Client: The target is a STAS domain-containing protein. The site sets water-repelling side chains beside a cluster of acidic ones, along with exposed strand backbone. How can one nanobody satisfy such different chemistries?

Target: MSTVILGEDLGIETSADLKQKLAAVLTQDGELVLDAGEVRRIHTASVQLLCAFVQARRSAGLQTEFDGCNDTFRDAARLLGVTDALGLSASNDNLKSVENAA

Starting nanobody: QVKLEESGGGSVQAGGSLRLSCAASGHISNIYAMGWFRQVPGKEREGVARIYRSSGSTWYADSVRDRFTISQDNAKNTVYLQMNSLKLEDTAIYYCTLKQPPADNPYLAKPVWGQGTQVTVSS

The two are predicted to dock like this:
Amino acid sequence: MSTVILGEDLGIETSADLKQKLAAVLTQDGELVLDAGEVRRIHTASVQLLCAFVQARRSAGLQTEFDGCNDTFRDAARLLGVTDALGLSASNDNLKSVENAA
Amino acid sequence: QVKLEESGGGSVQAGGSLRLSCAASGHISNIYAMGWFRQVPGKEREGVARIYRSSGSTWYADSVRDRFTISQDNAKNTVYLQMNSLKLEDTAIYYCTLKQPPADNPYLAKPVWGQGTQVTVSS
């Protein structure tokens, strides 16, 4: 299980870096865990990149989960209506959802 | 090689407290995060608490928020988990974790795991 480091600042100024980071691991075999626990700011463009990343991996049959989502990250996802698309429903602190749902 | 030494586990009655410690040694370069997972037999591991080295930010699972406190001593590469107001459902094997990215891939880290320490909460 590999952890993708998202960092603190997912603002508009860093969205190109985020896109590059996600592209580098898009086809990584095995489960990826995205660590969103230290995110302090996040822009809509970054949320959209994460949604696209999660959906692309799901379409390829690859497992992707978020770990350590803090209030900043969860609130942004909720405000934009994408908690389900990211896999962040109300019980997302449970890792047993590795069961194949695709 | 990085090694994790855990201590502080044991048995306690509900409402009691325990303090876990985890010291890292070996090839320590750029620690991204240290933290704790737990596993109840027959269930998957779940995250408990994490502390991020650079920012000092902490994260807690909702089930332990306000009862557990993670802290770090960066000079000793050690993290602590103070567990207060323990409940029967906190009974699990607690694993220390350390994440540091390799130099050739700063975006992706594989965790290093401790051997685990048993925490048992009884009524």

Consultant: All structures and binding outcomes here are computed predictions, not measurements. Numbering is sequential along each chain, without an antibody scheme. Initially, the binder's CDR3 residues Y107 and A109 form backbone hydrogen bonds with target I5 and T3, while its CDR2 residues R50 and Y52 face the acids around target D35. This design is our baseline.

Client: Characterise the binding outcome of Y107K/L108F.

Consultant: Predicted binding is severely impaired. In the baseline's CDR3, Y107 rests against target K21, and L108 against target S2, V4 and V25. The variant has no reliable placement. Lysine may repel K21, or phenylalanine may crowd the valines.

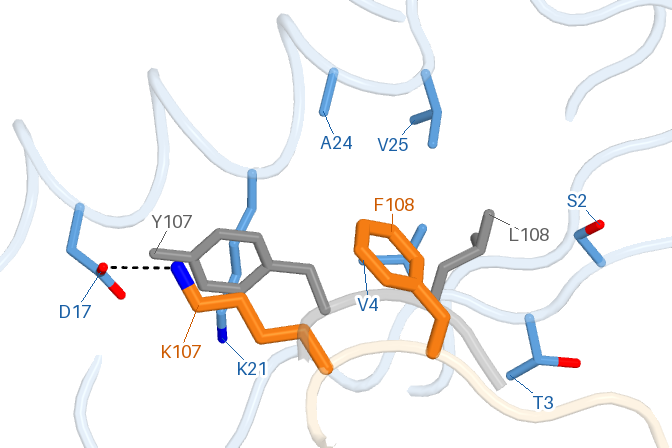
Y107K/L108F near target V4, K21 and V25, with old side chains gray, new ones orange and target residues blue. Each close-up shows one of several predicted models, with close polar atoms joined by dashes; the text follows the consensus of the predictions, so the two can differ.

Client: Does S55E/Y107F/L108I impair binding?

Consultant: Yes, modelled binding is impaired, and the new contacts are uncertain. S55 in CDR2 grazes target E8, E38 and R40, so glutamate could meet repulsion from the acids. Isoleucine also branches closer to the backbone than leucine and may fit target V4 and V25 less well.

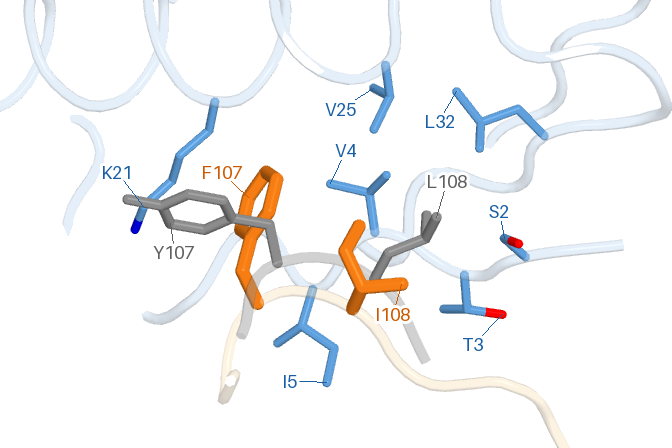
Y107F/L108I beside target V4, I5, K21 and V25.

Client: What's the verdict on S55L/S57D/Y107V?

Consultant: Unfavourable, with much weaker predicted binding and no dependable pose. S57D puts a negative charge near target E38, and valine may be too short to replace the ring lying against target K21. The starting design remains the baseline.

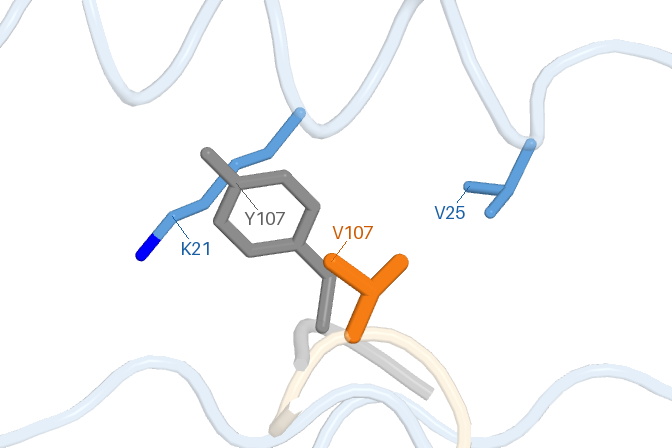
Y107V with target K21 and V25.

Client: Which direction does affinity move with P101I/Y107F?

Consultant: Upward, in the prediction. I101 in CDR3 contacts target I5 as proline does, perhaps with a better hydrophobic fit. F107 keeps the backbone bond to I5 and lies against target A24 as well as K21, suggesting that the tyrosine hydroxyl is dispensable. Binder S57 also gains a hydrogen bond to target R40. Both substitutions enter the baseline.

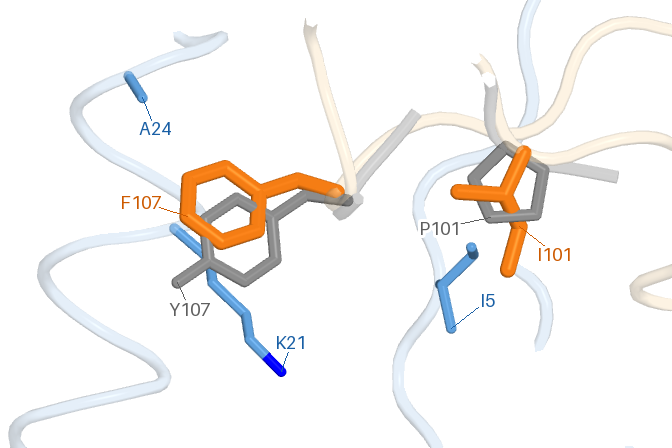
P101I/Y107F beside target I5, K21 and A24.

Client: Is S54R/N105R/K110Y likely to be harmful to binding?

Consultant: No, it is expected to be beneficial. In CDR3, K110 only brushes target S2, whereas Y110 settles against it, although binder L108 loses its own S2 contact. Neither arginine has a steady partner here, but their charge may suit the acidic site. All three substitutions carry forward.

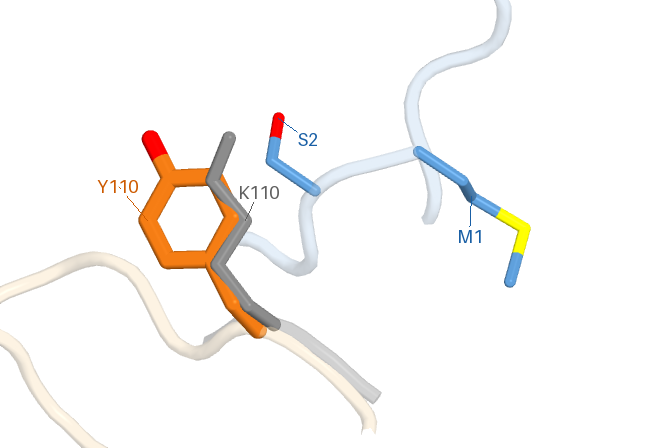
K110Y with target M1 and S2.

Client: Characterise the outcome of R50P/L108R/Y110W.

Consultant: Computed binding is greatly impaired, with no trustworthy pose. Proline cannot reproduce R50's salt bridges to target D35 and D67, and it may distort the binder's strand. R108 brings charge to a spot facing hydrophobic target V4 and V25. Either could mask whatever W110 does near target S2.

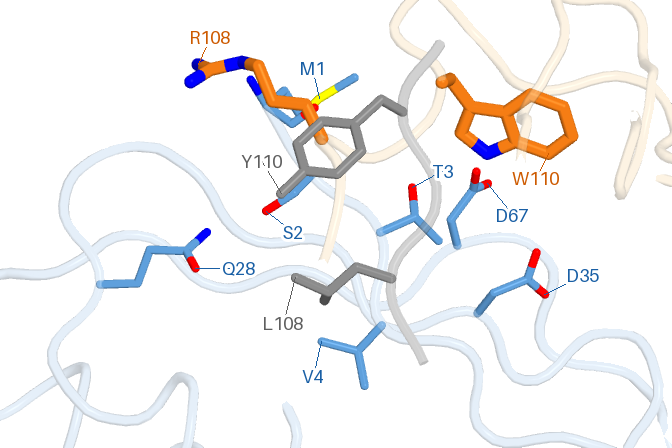
L108R/Y110W, laid onto the earlier design's pose, near target M1, S2, T3 and V4.

Client: Does R50N/P111V impair binding?

Consultant: Yes, predicted binding is impaired. N50 offers a hydrogen bond to target D67 in place of the salt bridges to D35 and D67. V111 in CDR3 sits more closely against target M1 than proline does, but that apparently cannot repay the lost charge pairing.

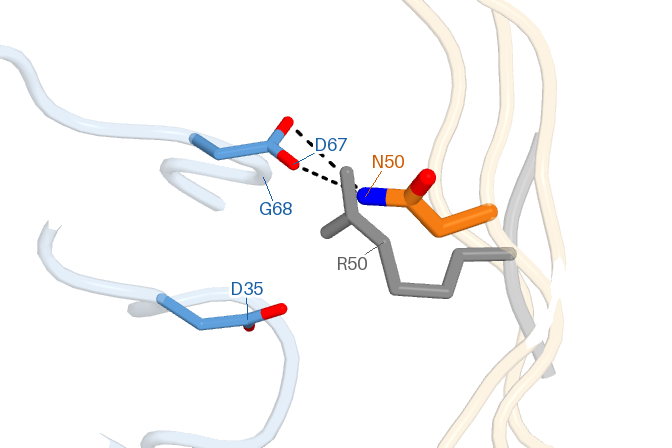
R50N beside target D35, D67 and G68.

Client: What's the verdict on S55T/K99L/P102D?

Consultant: Favourable: modelled binding improves. T55 keeps serine's hydrogen bond to target E38 and adds close contact with E8 and E38, plausibly through its extra methyl group. In CDR3, L99 gives up lysine's hydrogen bond to target T3 and salt bridge to D67, while position 102 still has no steady partner. The binder shifts, bringing its F37 and R50 against target L95 and its W59 against target D93. No substitution can take sole credit, and all three join the baseline.

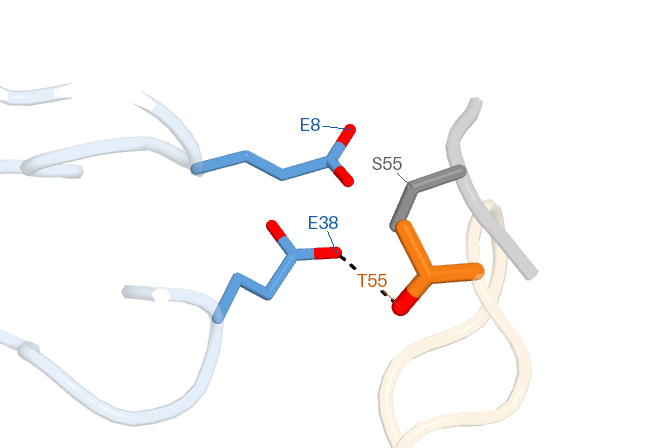
S55T with target E8 and E38.

Client: Which way does affinity move with R50W/F107D?

Consultant: Sharply downward, as computed. W50 touches and hydrogen-bonds to target D67 but cannot form salt bridges. D107 retains the backbone bond to target I5 and contact with K21, yet offers little hydrophobic surface. The pose moves, and binder F37 and W59 lose target L95.

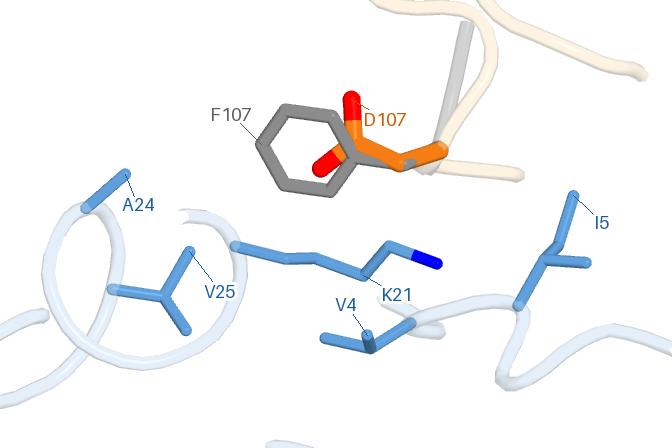
F107D near target I5, K21, A24 and V25.

Client: Is L99Y/F107W likely to be harmful?

Consultant: No, it is predicted to be neutral. W107 keeps phenylalanine's contacts with target I5 and K21, so a larger ring seems to fit. Y99 only skims target T3, as leucine does, and also D67. Elsewhere, the binder's framework gains salt bridges while some contact with target D93 and L95 disappears. The baseline keeps L99 and F107.

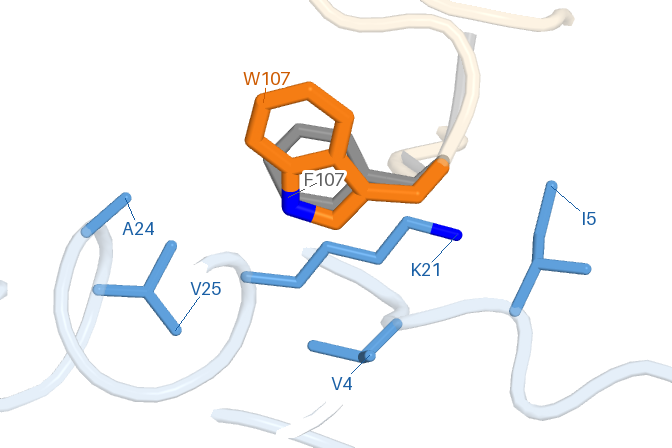
F107W near target I5, K21, A24 and V25.

Client: Characterise the binding outcome of Y52W/T55K/P106W.

Consultant: Modelled binding is impaired. W52 preserves tyrosine's contacts and adds target G68. K55 trades the hydrogen bond to target E38 for a salt bridge to E8. W106 reaches target K21, whereas proline grazes I5. However, binder I101 loses target I5 and binder P111 loses target M1, so the added bulk may unsettle the existing fit.

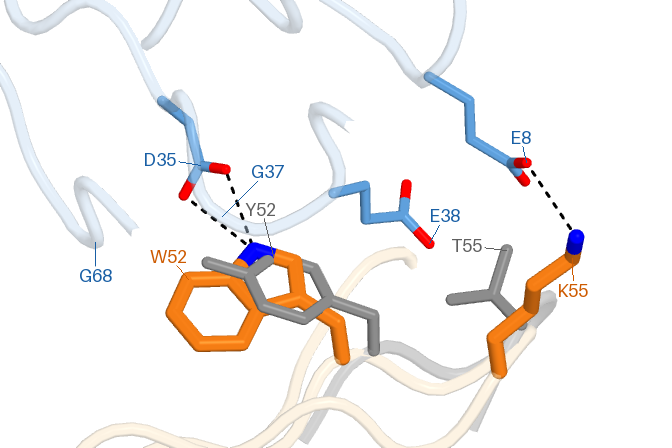
Y52W/T55K beside target E8, D35, E38 and G68.

Client: Does F107H/Y110F impair binding?

Consultant: Yes, the prediction is weaker binding, which the contacts do little to explain. H107 still meets target I5 and K21. F110 keeps target S2 and picks up M1, which binder P111 loses. Histidine's greater polarity or the missing hydroxyl at 110 could be responsible.

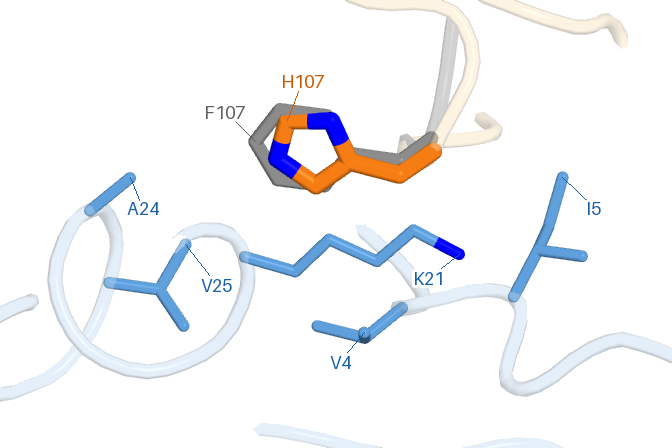
F107H with target I5, K21, A24 and V25.

Client: What's the verdict on Y52R/R54S?

Consultant: Unfavourable, with weaker computed binding. R52 turns tyrosine's hydrogen bond to target D35 into a salt bridge and stays against G37 and E38. In the current baseline, however, R54 pairs with target E8, and serine loses that link. A new charge pair apparently does not make up for removing both this link and the ring.

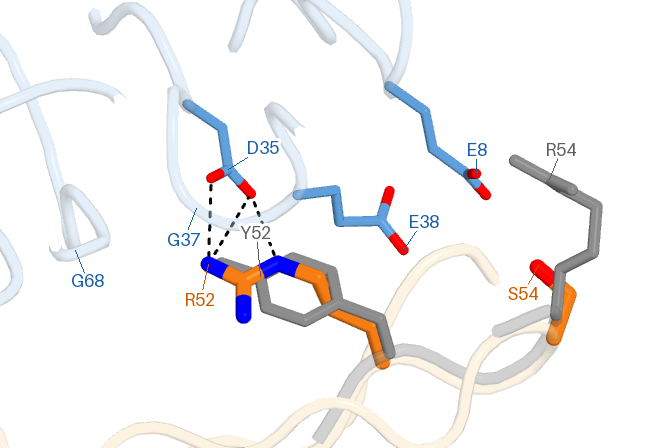
Y52R/R54S beside target E8, D35, G37 and E38.

Client: Which direction does affinity move with Y52H/F107A/Y110D?

Consultant: Steeply downward, in the prediction. H52 and A107 keep their predecessors' partners, and D110 hydrogen-bonds to target S2 instead of lying against it. The binder shifts and loses contacts with target D93 and L95. Each new side chain is smaller, so it probably buries less surface even where its partners persist.

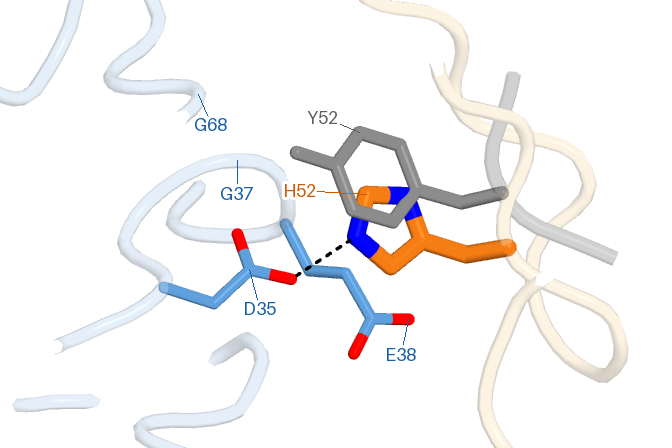
Y52H with target D35, G37, E38 and G68.

Client: Is Y32H/R54E/A109P likely to be harmful?

Consultant: Yes, it is expected to be very harmful, and no convincing pose emerges. Proline lacks the amide hydrogen that A109 can offer to the backbone of target T3. E54 would face target E8 with a like charge. Histidine may also fill less of the space where Y32, in CDR1, meets target I5 and D35.

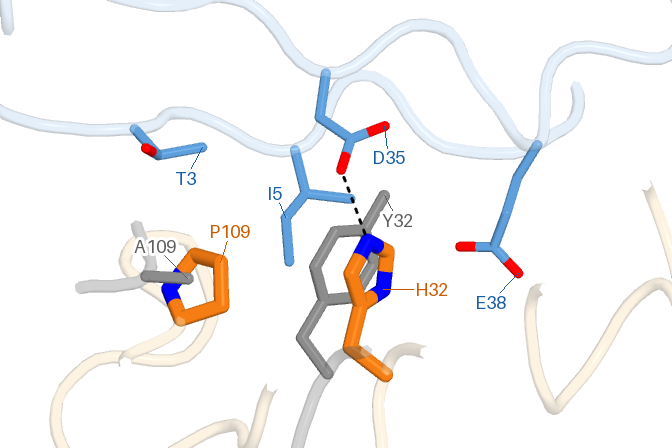
Y32H/A109P near target T3, I5, D35 and E38.

Client: Characterise the outcome of R50A/Y52H/R54Q.

Consultant: Predicted binding is severely impaired, and the binder's placement is unresolved. The design removes the arginines that pair with target D35, D67 and E8, and shrinks the ring against target G37 and E38. CDR2 probably no longer complements this acidic surface.

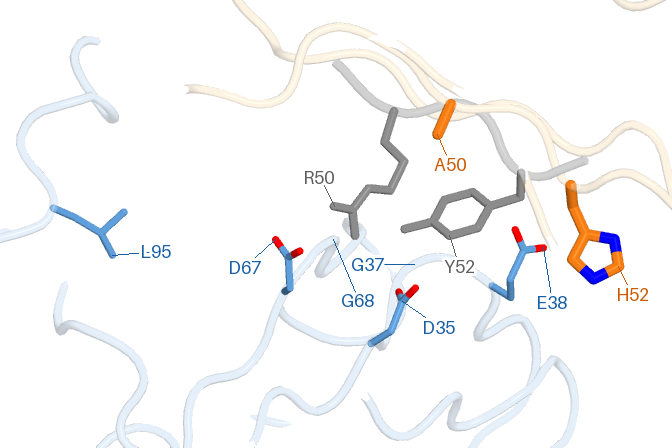
R50A/Y52H beside target D35, E38, D67 and L95.

Client: Which design comes out best overall?

Consultant: The one carrying S54R/S55T/K99L/P101I/P102D/N105R/Y107F/K110Y. Its predicted binding is far better than the starting design's, and its interface is modelled with confidence.

Final nanobody: QVKLEESGGGSVQAGGSLRLSCAASGHISNIYAMGWFRQVPGKEREGVARIYRRTGSTWYADSVRDRFTISQDNAKNTVYLQMNSLKLEDTAIYYCTLLQIDADRPFLAYPVWGQGTQVTVSS

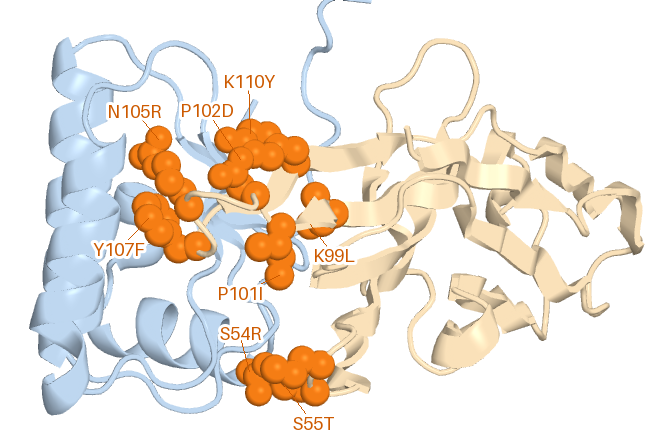
The whole final complex, with the target pale blue, the binder pale orange and side chains that differ from the start as orange spheres.

Client: What does this target want from a binder?

Consultant: Because substitutions come in groups, the preferences at single positions are inferences. On the acidic side, the predictions favour arginine at binder 50 for target D35 and D67, and at binder 54 for target E8. They favour tyrosines at binder 32 and 52, which both cover target D35 and hydrogen-bond to it. Small hydroxyl side chains, binder T55 and S57, suit target E38 and R40, while binder F37 and W59 cover target L95.

Along the target's strand, they favour backbone pairing from binder 107 and 109, surrounded by hydrophobic contact. That means a large, mostly nonpolar ring at 107, phenylalanine or tryptophan, against target K21, with binder I101 on target I5, L108 on target V4 and Y110 on target S2.

They argue against removing the CDR2 arginines, adding acids near target E8 and E38, putting small or strongly polar residues at 107, or placing proline at 109. Every design replacing binder Y52 or L108 also fares worse. An extra contact or salt bridge is no assurance of better predicted binding when the surrounding fit suffers.